# Nanobody variants against a Streptomyces acyl carrier protein

Target, acyl carrier protein from Streptomyces: MIEDIVSAVVGRPVAAEDNFYDLGGTSLQAIRICTRIRKEAGVRISPEALFNSENIGEFAAAVAELRHAS

Starting nanobody, numbered sequentially: QVQLQESGGGLVQAGGSLRLSCAASGRTFGILALGWFRQAPGKEREFVATVDWNSNDIVYADFVKGRFTLSRDNAKNMVYLQMNSLKPEDTAVYYCGALSRSYVGGKRRVDYYWGQGTQVTVSS

Co-folded model of the target and the binder:
């Protein structure tokens, strides 16, 4: 689950409606999140996708789309 | 926006060392992270190492296993990748990459910016 990966890296609960940038998400956290997604879900997604998503739910949907397209 | 210039690549025998340099210029105020990626022929570009520009915390890819060291010269907006114990599988084009703020259509965005790459070839 993408929200769980984000929560684990950020160190606190996140909701689908949270914006990663507004949460104070850092560049290293974004890289760690994307690395775990590649390892655990086999999806290659770039850190800018996390920063540029309106919220965590939108980011999770983007990951799901890449997973189905592969 | 931000401009990146790599240097230090070359040909080296297995077990050898190289030191890569990346100079950042232009709109450097927006840099969030600066680091290194690599792309071998027929493979996707993969993460190697990066430093968070504000915290100076560094992340390495698992395959690095202490063989590469990323360092930063804050006064010169430079990062260096010291590559030791090189293996033939390290052969790739190494790209400096900056995760940086940008402005597209008046919106707050974050994008990666890339240098032209520097070839590292490790012979057996």
């Amino acid at each position: 689950m993408i929200e769980d990966i984000v929560s684990a890296v950020v160190g606190r609960p996140v909701a689908a409606e949270d914006n990663f940038y507004d949460l104070g998400g850092t560049s290293l956290q974004a890289i760690r999140i994307c690395t775990r997604i590649r390892k655990e879900a086999g999806v290659r997604i770039s850190p800018e996708a996390l920063f540029n998503s309106e919220n965590i739910g939108e980011f999770a949907a983007a990951v799901a789309e890449l997973r189905h397209a592969s | 926006q931000v401009q990146l210039q790599e240097s230090g690549g070359g040909l080296v025998q297995a077990g050898g060392s190289l030191r890569l340099s990346c100079a950042a210029s232009g709109r450097t105020f927006g840099i969030l992270a600066l680091g290194w990626f690599r792309q071998a022929p027929g493979k996707e570009r993969e993460f190697v190492a990066t430093v968070d520009w504000n915290s100076n915390d560094i992340v390495y890819a698992d395959f690095v296993k202490g063989r590469f060291t990323l360092s930063r010269d804050n006064a010169k907006n430079m990062v260096y990748l010291q590559m030791n114990s090189l293996k033939p599988e390290d052969t790739a084009v190494y790209y400096c990459g900056a995760l940086s703020r940008s402005y597209v259509g008046g919106k707050r965005r974050v994008d990666y910016y890339w240098g032209q790459g520097t070839q590292v070839t490790v012979s057996s």

All structures and binding outcomes here come from computed predictions, not from measurements.

## Variant 1

Q: What do G30N and V59I do to the starting nanobody?

A: Predicted affinity increases greatly, and this becomes the working design. The start has no reliable docked position. Now I59 in CDR2 rests against target L28 and R32, while N30 in CDR1 makes no consistent contact. Isoleucine's extra carbon may suit this helical surface, but neither substitution is tested alone.

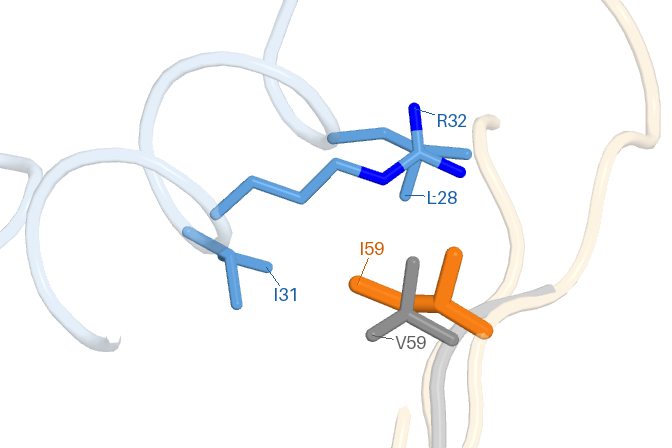
V59I near target L28, I31 and R32, with the old side chain gray, the new one orange and target residues blue. Only one of the repeated predictions is pictured each time, with dashes for its possible hydrogen bonds; the discussion ignores those that don't recur across predictions.

## Variant 2

Q: How do A33L and V110T fare?

A: They fall far behind the working design in the prediction. In CDR1, A33 only grazes target S27, whereas leucine presses against S27, L28 and I31. Binder D52 loses its hydrogen bond to S27, suggesting crowding. In CDR3, the more polar T110 keeps target F51 and N52 but loses Y21.

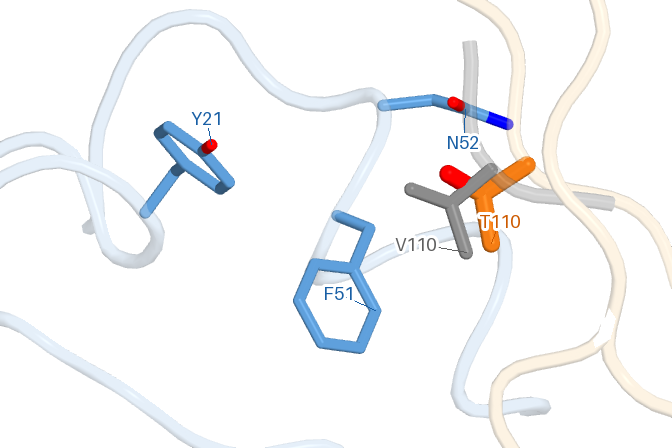
V110T near target Y21, F51 and N52.

## Variant 3

Q: What follows from D111N and Y112D in CDR3?

A: Predicted affinity decreases sharply. N111 removes a negative charge near target E48, but D112 introduces another and gives up tyrosine's contact with target P47 and backbone hydrogen bond to E48. The binder's framework also loses hold of target R44.

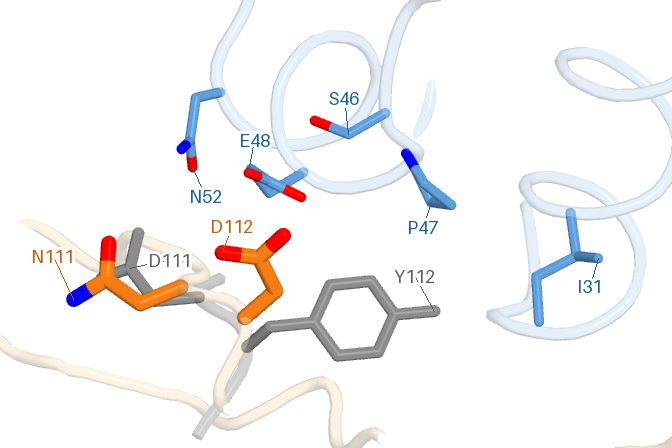
Y112D and D111N near target P47, E48 and N52.

## Variant 4

Q: What if V110T is paired with D52P?

A: The variant underperforms in silico and docks differently. Proline cannot reproduce the hydrogen bond from D52 in CDR2 to target S27, and lies against target A8 instead. T110 leaves target Y21, F51 and N52 to hydrogen-bond with S7 and V14.

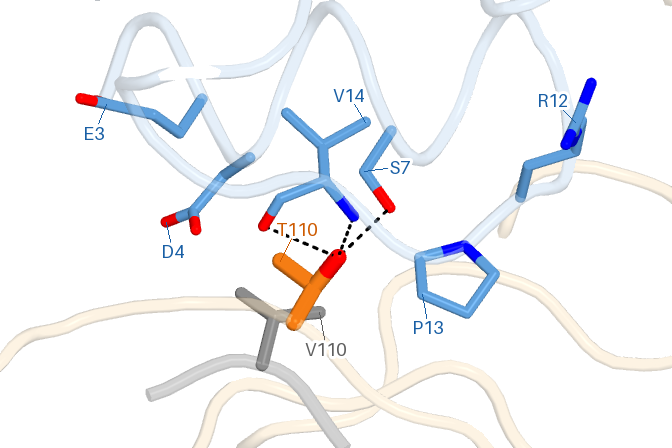
V110T near target S7 and V14, with the old binder laid onto the new pose.

## Variant 5

Q: What comes of L32I, D52E and I59F?

A: Predicted affinity drops steeply. E52 adds hydrogen bonds to the backbone of target S27 and L28, and F59 still meets L28 and R32. However, position 32 loses its faint touch on S27, and CDR3 contacts with target Y21 and N52 are lost. The larger CDR2 side chains may shift the binder.

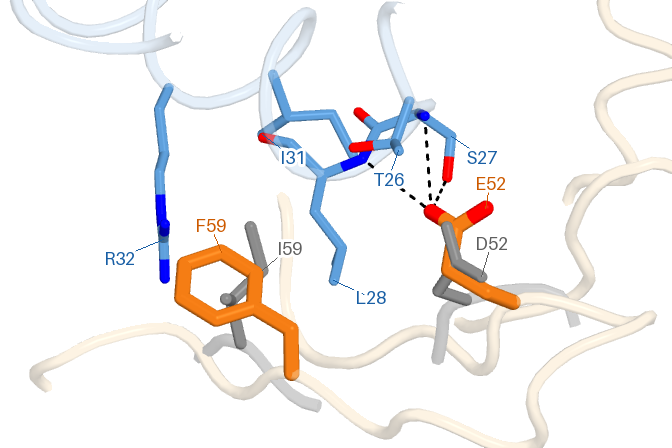
D52E and I59F near target S27, L28 and R32.

## Variant 6

Q: Do D57W and D111R make a difference?

A: Predicted affinity is essentially unchanged, so the working design stays. Tryptophan turns a glancing CDR2 contact with target L28 into a fuller one, and R111 replaces a like charge beside target E48. Binder I59 loses target R32, so gains and losses may cancel.

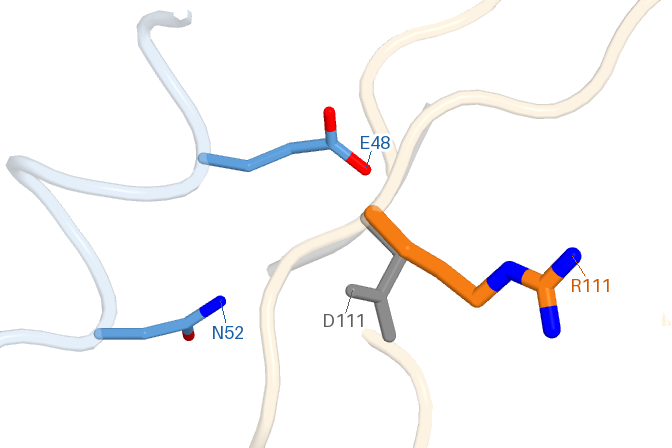
D111R near target E48 and N52.

## Variant 7

Q: How does the combination D57N, L99Y and Y112H perform?

A: It underperforms heavily in silico. N57, like aspartate, only skims target L28. In CDR3, L99 sits against target S27 and F51, whereas the bulkier tyrosine leaves F51 and reaches I31, P47 and E48. H112 loses target P47 and the backbone hydrogen bond to E48, and the bond from binder D52 to S27 disappears.

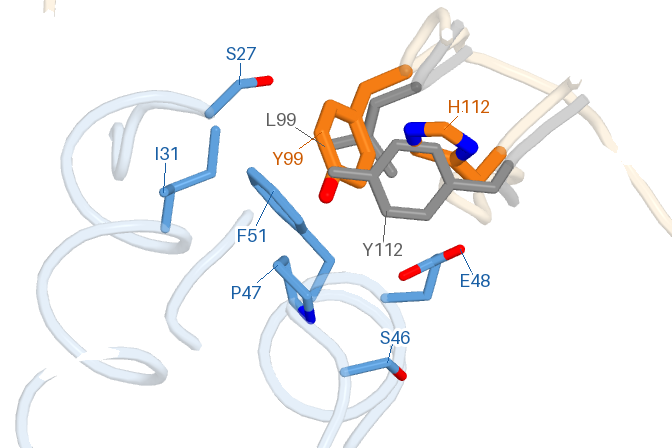
L99Y and Y112H near target S27, I31, P47, E48 and F51.

## Variant 8

Q: What about L99Y with I59Q?

A: This pair comes out far behind in the prediction, with no dependable binding position. Glutamine puts a polar group where isoleucine met target L28 and R32. Both L99Y variants do poorly, hinting that the space by target F51 suits leucine better, though each carries other substitutions.

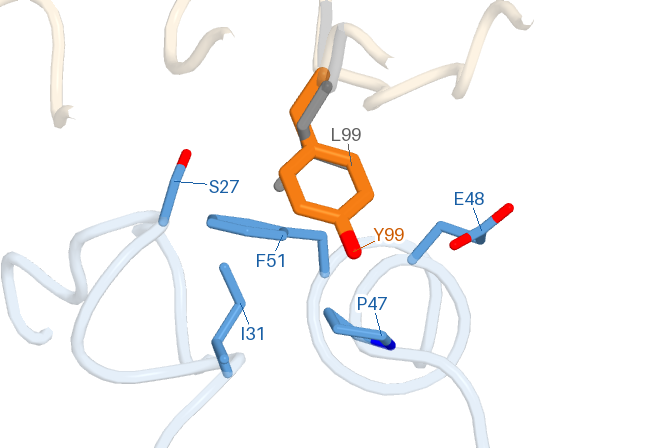
L99Y near target S27, I31 and F51.

## Variant 9

Q: What happens with R101E and Y112F?

A: Predicted affinity decreases. R101 in CDR3 lies against target Y21, while glutamate finds no stable partner. F112 keeps target P47 but loses E48, including the backbone hydrogen bond. Binder L99 also moves from target F51 toward P47 and E48, suggesting that the loop settles differently.

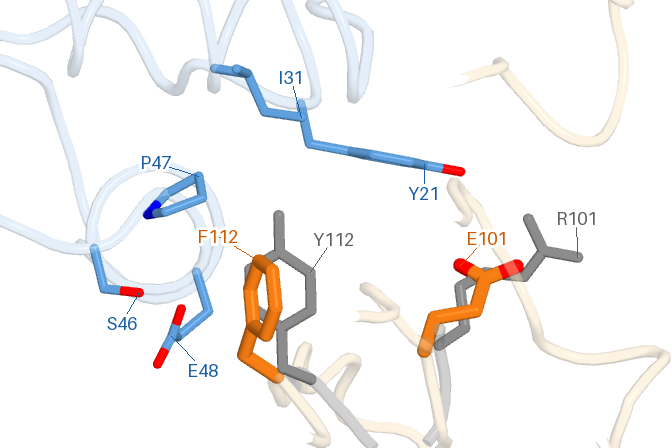
Y112F and R101E near target Y21, P47 and E48.

## Variant 10

Q: Where do R101Q, R109V and D111S leave the design?

A: It comes out about level in the prediction, and the substitutions are not kept. Positions 101 and 110 lose target Y21, and V109 only brushes target N52, which arginine contacted more fully. Serine removes the negative charge beside target E48, which may compensate.

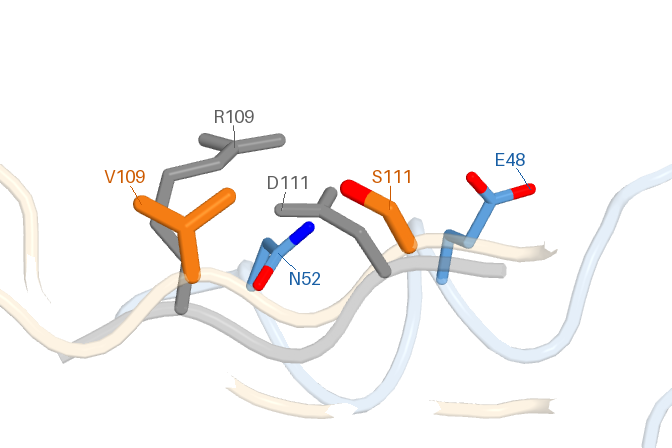
D111S and R109V near target E48 and N52.

## Variant 11

Q: What is the effect of L32M and D52N?

A: Predicted affinity falls sharply, and the binder's placement becomes uncertain. Both original residues meet target S27, L32 lightly and D52 through a hydrogen bond. Neutral asparagine may be a weaker acceptor there, though the flexible methionine could also be responsible.

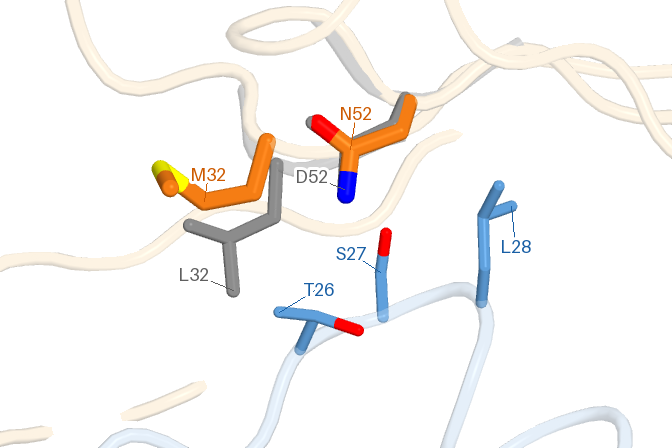
D52N and L32M near target T26, S27 and L28, with the variant laid onto the earlier design's pose.

## Variant 12

Q: How do L32E and R109N compare?

A: They trail far behind in the prediction. E32 gains a backbone hydrogen bond to target S27, while N109 retains only a trace of arginine's contact with target N52. These contacts do not explain so large a drop.

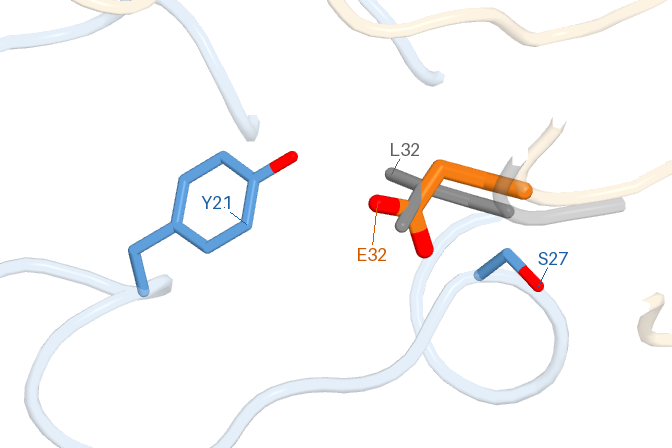
L32E near target Y21 and S27.

## Variant 13

Q: What do D52S and R101K bring?

A: The variant underperforms in silico. Serine still touches target L28 but loses the hydrogen bond to S27, perhaps because it is too short. Lysine preserves arginine's charge yet scarcely reaches target Y21, suggesting that charge alone is not enough there.

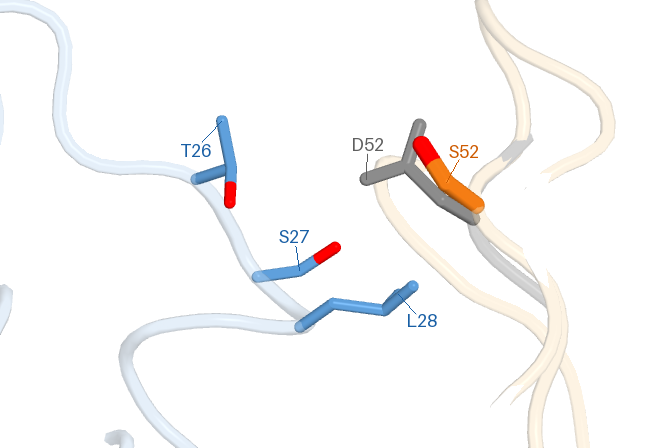
D52S near target T26, S27 and L28.

## Variant 14

Q: What if R101E comes with V110I?

A: A large decrease in predicted affinity follows. I110 keeps valine's contacts with target Y21, F51 and N52, but E101 hardly meets Y21 and binder R109 loses N52. Both R101E variants fall behind, so an acid may be a poor partner for this aromatic ring.

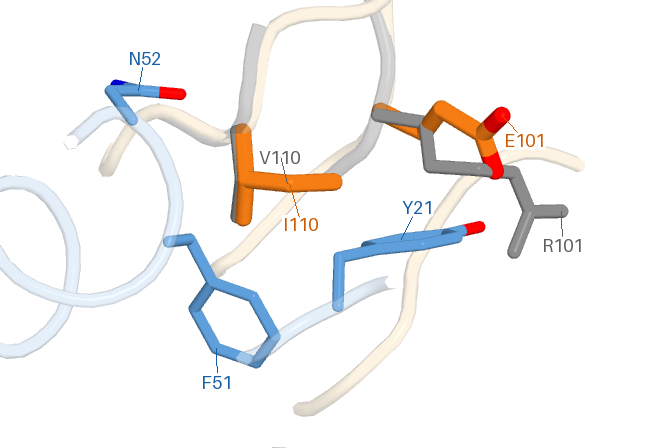
V110I and R101E near target Y21, F51 and N52.

## Variant 15

Q: How does the nanobody respond to A33Y and R101V?

A: It underperforms by a wide margin in silico, and no trustworthy pose emerges. Valine replaces the arginine against target Y21, and tyrosine replaces a small residue beside target S27. Together with A33L, this suggests little room at position 33, although neither is isolated.

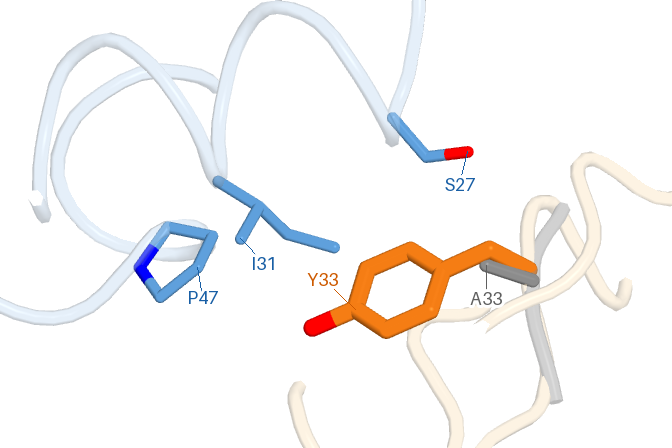
A33Y near target S27, I31 and P47.

## Variant 16

Q: What results from L34I and R101I?

A: Predicted affinity increases, making this the working design. Position 34 in CDR1 has no lasting target contact before or after. I101 takes over arginine's contact with target Y21, while binder V110 loses its own. A nonpolar side chain plausibly suits the ring, but I34 may also help by shaping the binder.

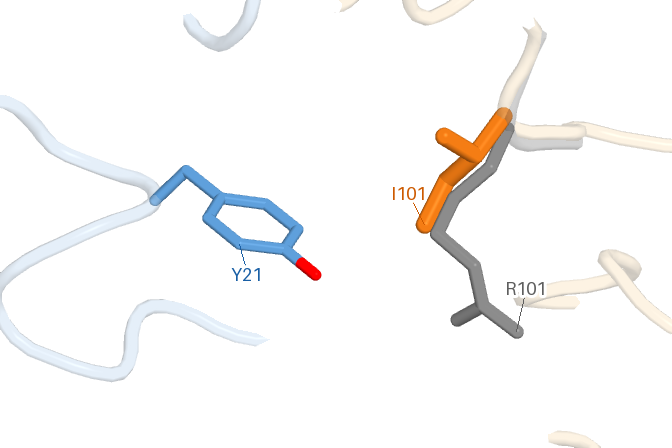
R101I beside target Y21.

## Variant 17

Q: What do A33G, R109V and D111S do on this background?

A: The variant outperforms the working design in silico and replaces it. G33 still only grazes target S27, but neighboring L32 gains a backbone hydrogen bond to S27 and contact with target F51. V109 loosens the contact with target N52, and S111 removes the like charge near E48. Those two substitutions were part of the level variant 10, which points toward glycine making room, though the backgrounds differ.

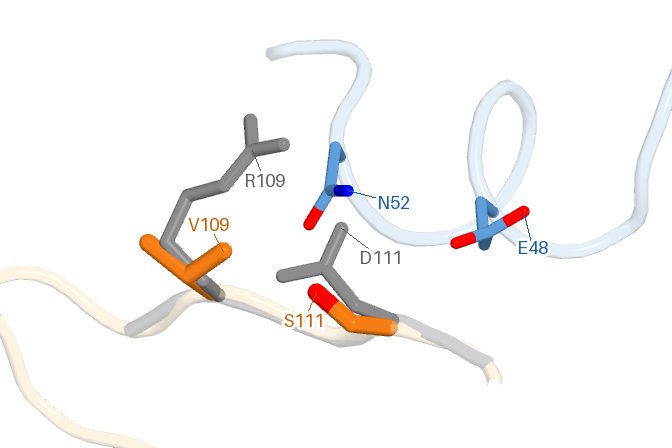
D111S and R109V near target E48 and N52.

## The final design

Variant 17 is the best overall, far ahead of the start in the prediction and with a confidently modelled interface. It carries G30N, A33G, L34I, V59I, R101I, R109V and D111S.

Final sequence: QVQLQESGGGLVQAGGSLRLSCAASGRTFNILGIGWFRQAPGKEREFVATVDWNSNDIIYADFVKGRFTLSRDNAKNMVYLQMNSLKPEDTAVYYCGALSISYVGGKRVVSYYWGQGTQVTVSS

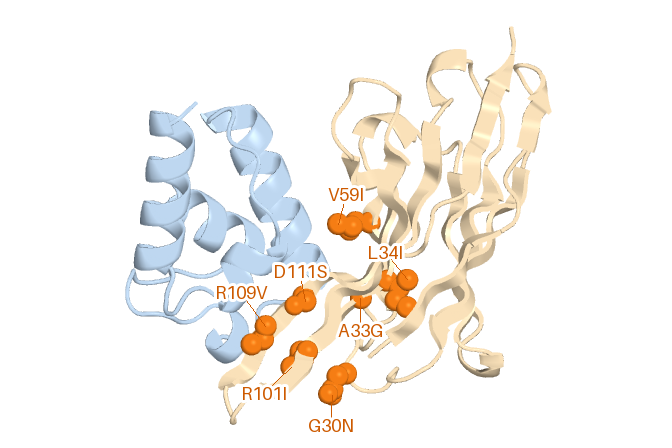
The final complex, with the target pale blue, the binder pale orange and side chains that differ from the start as orange spheres.

## What this target wants from a binder

The predictions favor a largely nonpolar core. Binder F47, T50 and I59 cover the target patch formed by L28, I31 and R32. Binder L32, L99 and V110 meet target F51, I101 meets Y21, and the ring of Y112 lies against P47 and E48.

Polar contacts position that core. Binder D52 and L32 hydrogen-bond to target S27, and every variant replacing D52 falls behind. Backbone hydrogen bonds link binder V110 to target N52, Y112 to E48, and R45 to R44. At the edges, binder E44, D62 and R108 form salt bridges with target R44, K39 and D22, respectively, though these binder residues are never varied.

The predictions also favor a very small residue at binder position 33 and tolerate a neutral one at 111. They disfavor bulk at 33 and 99, acids at 32, 101 and 112, and replacing V110 or Y112. Because substitutions always come in groups, these preferences remain inferences, and additional contacts alone do not ensure higher predicted affinity.